# Designing a nanobody against bacterial single-stranded DNA-binding protein

The target is a bacterial single-stranded DNA-binding protein: MLNITATGNLVADPEQNTVQTSQGNLEVTKMRLLVNKKKGQEEIVTALDCSIWGNKGNPAMAYLKKGDQVTIAGAGNINTFTKQNGEAGASIEVNVQEYSLPPKPKEVNWQSSPRVPETNELPF

The starting nanobody, numbered sequentially like the target: QVQLQESGGGLVQAGGSLRLSCVASGRISGSDLMVWFRQAPGKERKFVAAIVWEETFYAESVKGRFTISRDNAKNTVHLQMNSLKPEDTAVYYCHSFFMSDFKDYWGKGTQVTVSS

Modelled complex:
Amino acid sequence: MLNITATGNLVADPEQNTVQTSQGNLEVTKMRLLVNKKKGQEEIVTALDCSIWGNKGNPAMAYLKKGDQVTIAGAGNINTFTKQNGEAGASIEVNVQEYSLPPKPKEVNWQSSPRVPETNELPF
Amino acid sequence: QVQLQESGGGLVQAGGSLRLSCVASGRISGSDLMVWFRQAPGKERKFVAAIVWEETFYAESVKGRFTISRDNAKNTVHLQMNSLKPEDTAVYYCHSFFMSDFKDYWGKGTQVTVSS
């Protein structure tokens, strides 16, 4: 089992779609996180492709925007491929189980970061 | 745009086995949802099995007899069907939801016929 915990910034607003299951429609939320790390004088940027299944992605849709800082935790996978220029490429994929939200904006009076469900069972 | 092509259907006697394959024209990864559905004549399309990440899901009617698996290196999803029964007779459809383009796709289906 590969588990990933990371803090980074969103490349774009989260996106959500629905998929049909044996029990009806299920939401899936997609977001891409950039994690910056310094190594000497260089900055290393790692991209994480995050998926949030079910209703627990709804707070991300409601409260997260491009540039927001997010901490995520979940099961990870590395997807390898060949780029169009012939070089090897890889993406880090995360099945998100928990995530945090940034502090509330001054202009909007909304609740602090909601808690995600403790179970990760899919309703198939 | 991704295309899905099923194969491996056919005629088999009750108690026999078949292995269905679904080949995708695009890359499959662990984050992608891959599903088998089936539709018997005059009936609604029914869920059979699904795989996403490291989790597999089965309809109760096939649990213990069918096994879904994924070979991402070959962009292929399989359905191993053992101990086949006449009620398993249907057109089997491959269905996928790809995280890369955030869209779902359907194959054209493959006929499975189980004779008594």
């Amino acid at each position: 089992m590969l588990n990933i915990t990371a803090t980074g910034n969103l490349v774009a607003d989260p996106e959500q779609n629905t998929v049909q299951t044996s029990q009806g429609n299920l939401e899936v939320t997609k977001m891409r996180l950039l994690v910056n790390k310094k190594k000497g004088q260089e900055e290393i940027v790692t991209a994480l492709d995050c998926s949030i299944w079910g209703n627990k992605g709804n707070p991300a849709m409601a409260y997260l925007k491009k540039g927001d800082q997010v901490t995520i935790a979940g099961a990870g996978n590395i997807n390898t491929f060949t780029k169009q220029n012939g070089e090897a490429g890889a993406s880090i994929e995360v099945n998100v189980q928990e995530y945090s939200l940034p502090p509330k904006p001054k202009e909007v009076n909304w609740q602090s970061s909601p808690r995600v469900p403790e179970t990760n069972e899919l309703p198939f | 745009q991704v295309q899905l092509q099923e194969s491996g259907g056919g005629l088999v006697q009750a108690g026999g086995s078949l292995r269905l394959s679904c080949v995708a024209s695009g890359r499959i990864s662990g984050s992608d949802l891959m599903v088998w559905f089936r539709q018997a004549p005059g009936k609604e399309r029914k869920f059979v099995a699904a795989i996403v990440w490291e989790e597999t899901f089965y309809a109760e009617s096939v649990k213990g007899r069918f096994t879904i698996s994924r070979d991402n290196a070959k962009n292929t999803v399989h359905l191993q069907m053992n101990s086949l029964k006449p009620e398993d007779t249907a057109v089997y459809y491959c269905h996928s939801f790809f995280m890369s383009d955030f869209k779902d796709y359907w194959g054209k289906g493959t006929q499975v016929t189980v004779s008594s």

All structures and binding effects here come from computation, not measurement.

## CDR3 and CDR1 along the target's strands

What happens when the binder's Met99, in CDR3, changes to Tyr? Predicted affinity decreases sharply. Met99 lies against the target's Val28, Lys30 and Ser51, and the mutant cannot be placed reliably. A rigid ring may not fit where a flexible chain does.

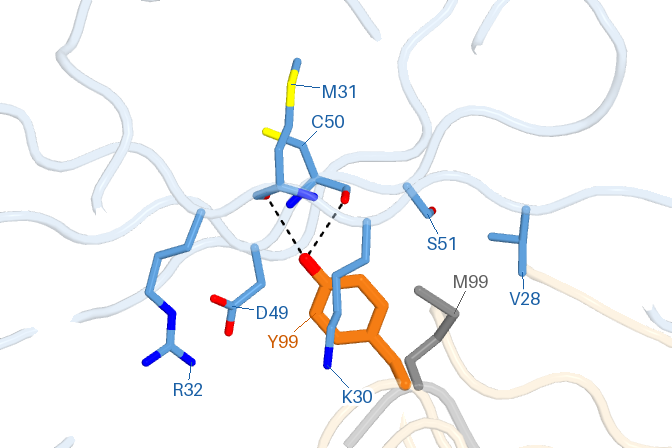
Met99 to Tyr near the target's Val28, Lys30 and Ser51, with the old side chain gray, the new orange and target residues blue. Dashes in these pictures mark polar contacts in a single prediction; the discussion ignores those that don't recur across predictions.

How does Ser29 to Asp, in CDR1, fare? It brings a large decrease in predicted affinity. The serine touches the target's Asn79 and hydrogen-bonds to its Glu93. The mutant's pose is uncertain, but repulsion between two carboxylates is a plausible cause.

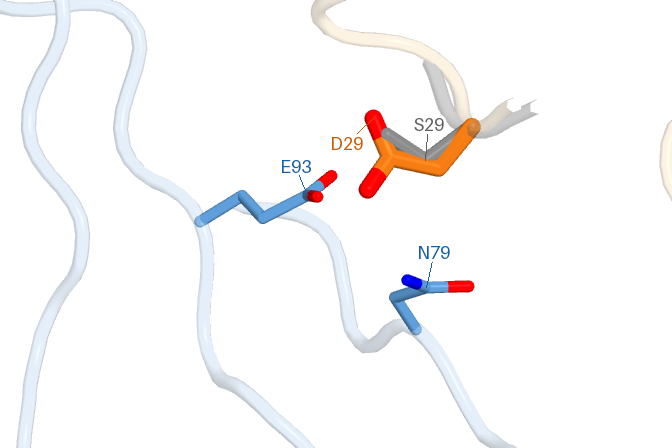
Ser29 to Asp, overlaid on the earlier pose, with the target's Asn79 and Glu93.

And Ser31 to Asp, in the same loop? Again predicted affinity decreases steeply. This serine also hydrogen-bonds to the target's Glu93, a role that a negatively charged aspartate would fill poorly. No dependable pose emerges to confirm that reading.

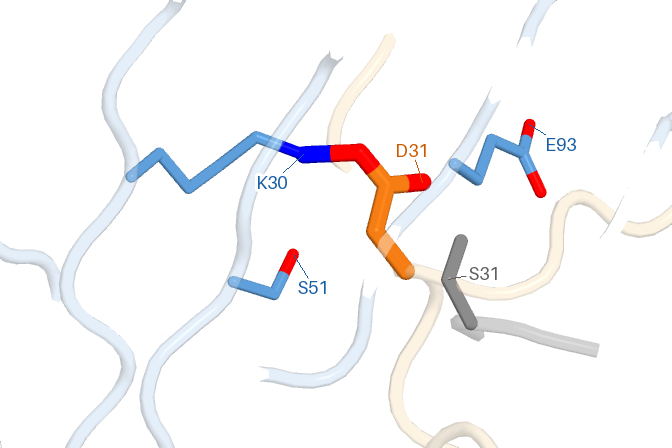
Ser31 to Asp with the target's Lys30, Ser51 and Glu93.

What if Ser29 to Tyr, Gly30 to Ser, Trp53 to Phe and Phe98 to Ser come together? Predicted affinity decreases, and the binding mode becomes unclear. Gly30 and Phe98 offer little contact to lose, but Ser29 gives up its small hydroxyl side chain, and CDR2's Trp53 shrinks where it covers the target's Asn77 and Glu93 to Asn95. The blame cannot be divided.

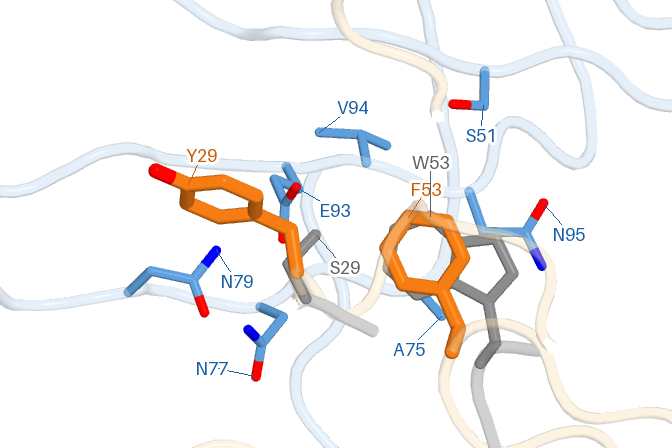
Trp53 to Phe and Ser29 to Tyr with the target's Asn77, Asn79, Glu93 and Asn95.

What does Gly30 to Tyr do on its own? Predicted affinity increases, making this mutant the current lead. Glycine only grazes the target's Asn77 and Glu93, whereas the tyrosine rests on Asn77, probably covering unused surface. The binder's Arg27 also gains a hydrogen bond to the target's Asn79.

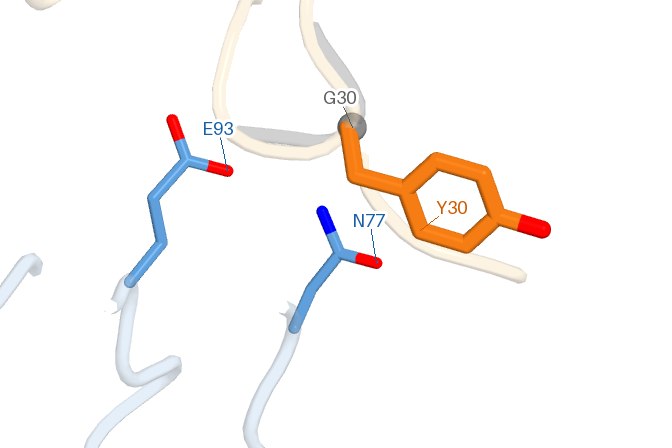
Gly30 to Tyr with the target's Asn77 and Glu93.

## The rim and the surface around Glu93

Does Asp104 to Glu, in CDR3, make a difference? Predicted affinity is essentially unchanged, so the current lead stays. The aspartate has no lasting contact, and the longer glutamate merely brushes the target's Val19. Framework contacts with the target's Gln20 and Ser22 disappear at no evident cost.

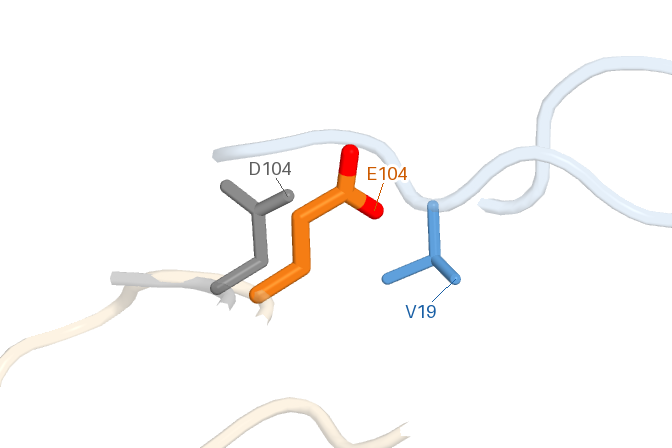
Asp104 to Glu with the target's Val19.

How about combining Ser29 to Tyr, Ser31 to Asn, Trp53 to Arg and Phe57 to Tyr? Predicted affinity decreases greatly, with no trustworthy pose. Phe57 has no stable contact here, but the others all meet the target's Glu93. Arginine might seem a natural partner for glutamate, yet this combination removes both serines and the broad tryptophan ring.

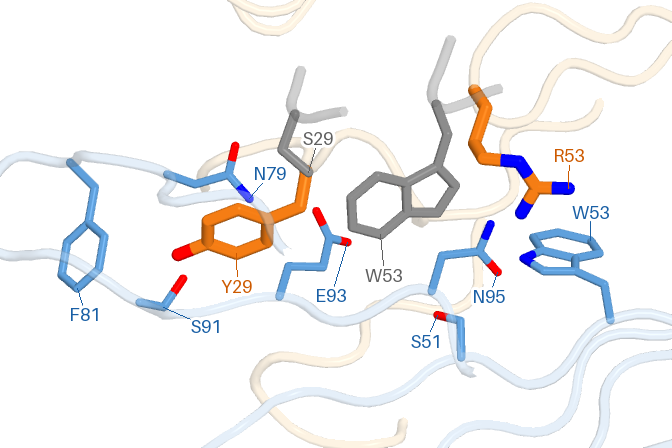
Trp53 to Arg and Ser29 to Tyr with the target's Asn79, Glu93 and Asn95.

What follows from Arg27 to Tyr in CDR1? The decrease in predicted affinity is large. Both side chains lie against the target's Phe81, and the tyrosine trades a hydrogen bond to Asn79 for one to the backbone of Thr82. So modest an exchange does not readily explain the loss.

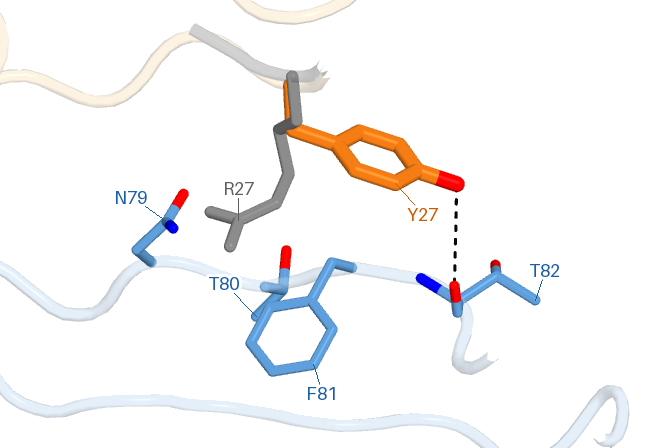
Arg27 to Tyr with the target's Asn79, Phe81 and Thr82.

What about Ser100 to Arg in CDR3? Predicted affinity increases, and the substitution joins the current lead. Old and new residues alike scarcely reach the target's Lys30. Elsewhere, the binder's Ser31 settles against the target's Glu93, while hydrogen bonds from Arg27 to the target's Asn79 and from Met99's backbone to its Lys30 vanish. The contacts leave the gain unexplained.

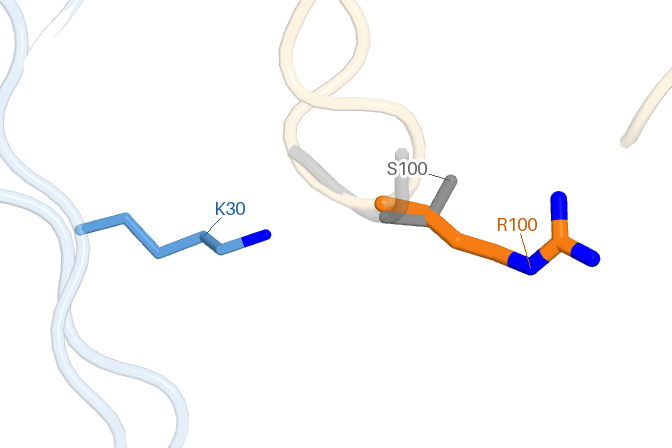
Ser100 to Arg with the target's Lys30.

Where does Ser31 to Gly lead? To a decrease in predicted affinity. Glycine loses serine's hydrogen bond and close fit to the target's Glu93, keeping only a faint touch there and on the target's Trp53. Together with the aspartate result, this suggests that the hydroxyl matters.

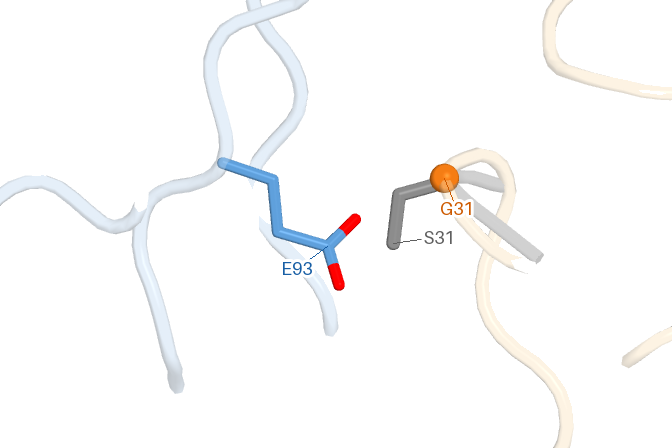
Ser31 to Gly with the target's Glu93.

## CDR2 and the aromatic residues of CDR3

What comes of Val52 to Tyr, Phe57 to Tyr, Phe97 to Glu and Phe102 to His together? Predicted affinity decreases sharply. The binder shifts, with Tyr52 hydrogen-bonding to the target's Ser51 and Asn95, and Tyr57 moving from the target's tail to its Leu26 and Trp53. However, Glu97 and His102 cover much less than the phenylalanines did, and both CDR1 serines release the target's Glu93. The new contacts apparently cannot compensate.

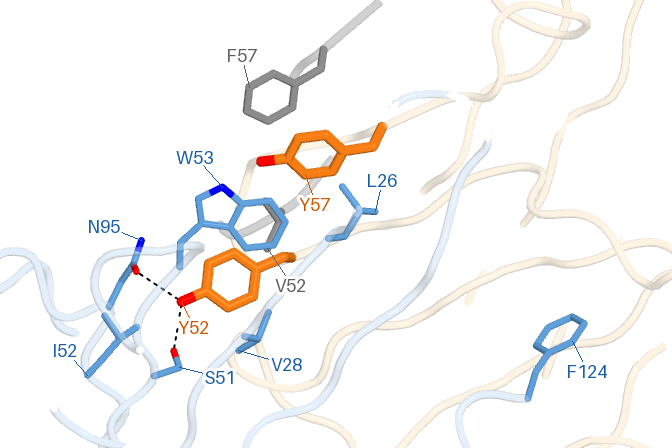
Val52 to Tyr and Phe57 to Tyr with the target's Leu26, Ser51, Trp53 and Asn95.

How does a mutant with Ser29 to Asp, Leu33 to Phe, Val52 to Ala and Phe102 to Pro compare? Its predicted affinity decreases heavily, and its placement is unresolved. Asp29 was already costly alone. Leu33 and Val52 both touch the target's Trp53, and proline lacks the backbone NH that Phe102 may use to bond with the target's Asn17.

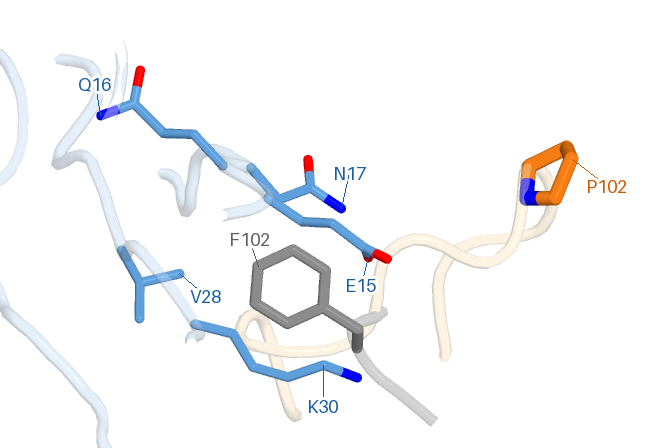
Phe102 to Pro, overlaid on the earlier pose, with the target's Glu15, Asn17 and Val28.

Taken singly, what does Phe57 to Leu in CDR2 do? Predicted affinity decreases. Phenylalanine spans Leu122 and Phe124 in the target's tail, while leucine reaches only Phe124. The binder's Glu55 picks up Leu122, but its Phe47 loses Phe124, so thinner packing on the tail may be responsible in this setting.

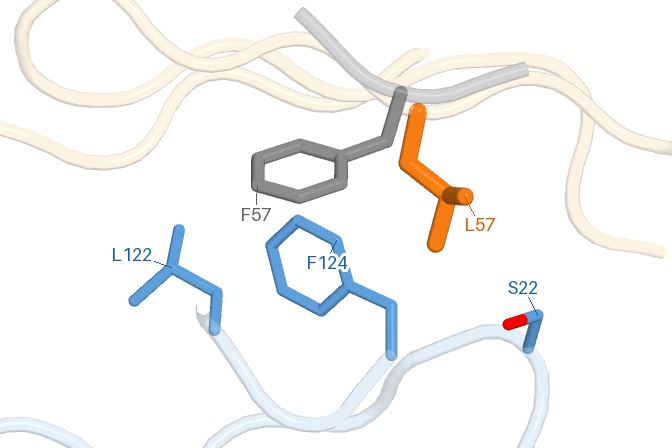
Phe57 to Leu with the target's Ser22, Leu122 and Phe124.

Suppose Tyr30 to Thr, Val52 to Thr, Phe57 to Ser and Phe102 to Val are combined? A large decrease in predicted affinity follows, without a reliable pose. The set strips away rings that cover the target's Asn77, its tail and its Glu15 to Asn17 strand, and puts a polar group beside its Trp53. Any of these could contribute.

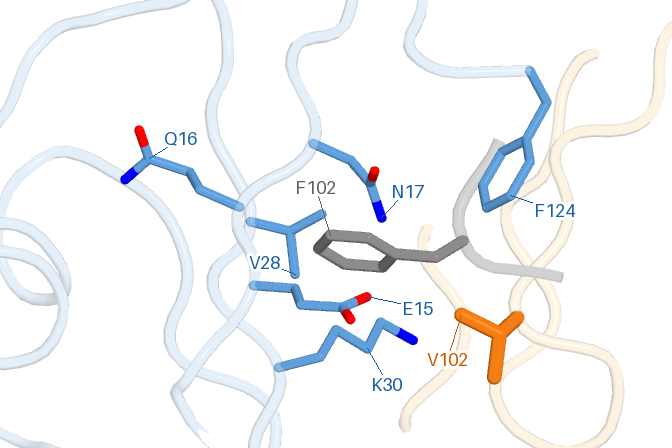
Phe102 to Val with the target's Glu15, Asn17, Val28 and Lys30.

What is the effect of Phe102 to Tyr alone? Predicted affinity decreases sharply. Phe102 nestles among the target's Glu15, Gln16, Asn17, Val28 and Lys30. There may be no suitable place for a hydroxyl at the ring's tip, though the mutant's pose is too uncertain to tell.

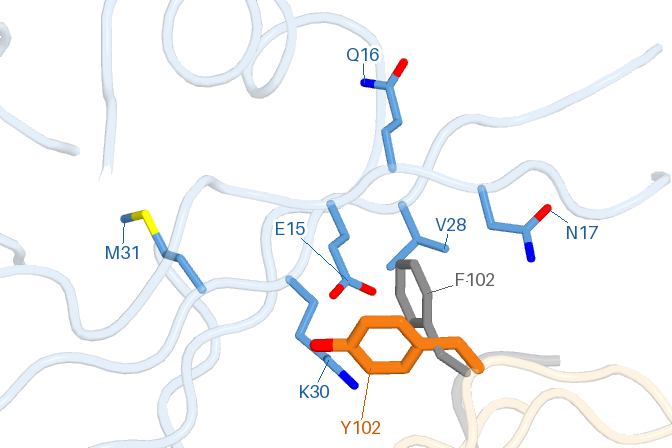
Phe102 to Tyr, overlaid on the earlier pose, with the target's Glu15, Asn17, Val28 and Lys30.

And the binder's Trp53 to Ile? Here predicted affinity decreases by a wide margin. The indole ring spreads across the target's Gly76, Asn77, Glu93, Val94 and Asn95, of which isoleucine keeps only Asn95. This site seems to need a broad, flat side chain, beyond mere hydrophobicity.

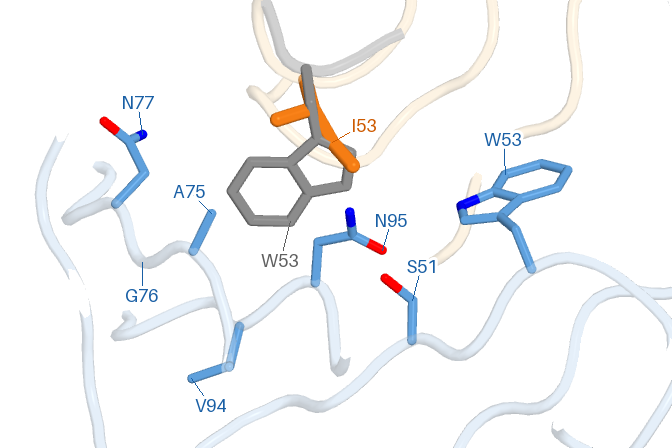
The binder's Trp53 to Ile with the target's Gly76, Asn77, Val94 and Asn95.

What results from Leu33 to Ala, Ala50 to Met, Phe57 to Leu and Phe102 to Trp? Predicted affinity increases, and all four enter the current lead. Trp102 keeps the phenylalanine's contacts and adds a hydrogen bond to the target's Glu15, while the binder's Trp53 gains one to the target's Ser51.

The other substituted positions let go of the tail. Ala33 retains only the target's Trp53, Met50 skims its Val19, Thr21 and Leu26, and Leu57 moves onto its Thr21. No single substitution can take the credit, and Leu57, unfavorable alone, shows why context matters.

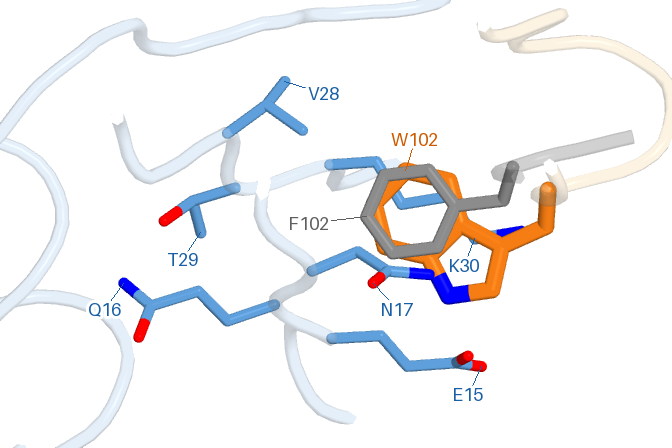
Phe102 to Trp with the target's Glu15, Gln16, Asn17, Val28 and Lys30.

What does Phe97 to Gly in CDR3 bring? Predicted affinity decreases steeply. The ring covers the target's Asn17, Val19 and Val28, whereas glycine hardly meets even Asn17. The binder's Phe98 moves onto Asn17 and Val19, but its Met99 loses Val28, so the hydrophobic patch is probably left poorly covered.

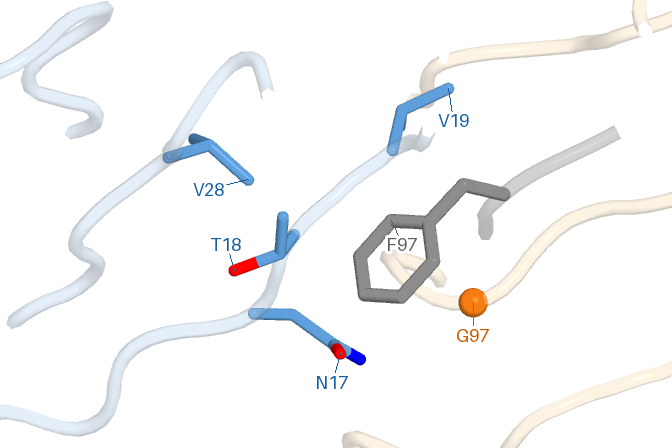
Phe97 to Gly with the target's Asn17, Val19 and Val28.

## What this target wants from a binder

The best design carries Gly30 to Tyr, Leu33 to Ala, Ala50 to Met, Phe57 to Leu, Ser100 to Arg and Phe102 to Trp. It has a confidently modelled interface and far higher predicted affinity than the start.

Its sequence is: QVQLQESGGGLVQAGGSLRLSCVASGRISYSDAMVWFRQAPGKERKFVAMIVWEETLYAESVKGRFTISRDNAKNTVHLQMNSLKPEDTAVYYCHSFFMRDWKDYWGKGTQVTVSS

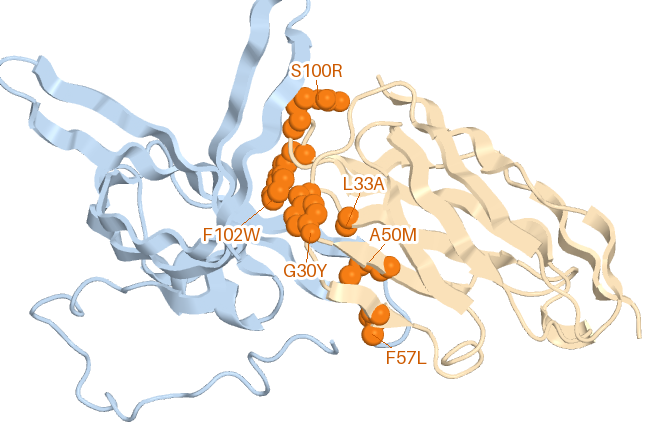
The final complex, target pale blue and binder pale orange, with side chains that differ from the start as orange spheres.

The predictions favor broad rings laid across the target's strands. In CDR3, that means Phe97 over the target's Val19 and Val28, flexible Met99 beside it, and Trp102 or Phe102 along the target's Glu15 to Asn17. In the other loops, they favor Trp53 across the target's Asn77 and Glu93 to Asn95, Tyr30 on its Asn77, and small hydrogen-bonding serines at 29 and 31 facing its Glu93. Arg27 and Arg100 are preferred for less clear reasons, while contact with the target's tail appears dispensable when other positions change together.

The predictions argue against aspartate at binder positions 29 and 31, glycine at 31, smaller side chains at 53 and 97, and tyrosine at 27, 99 or 102.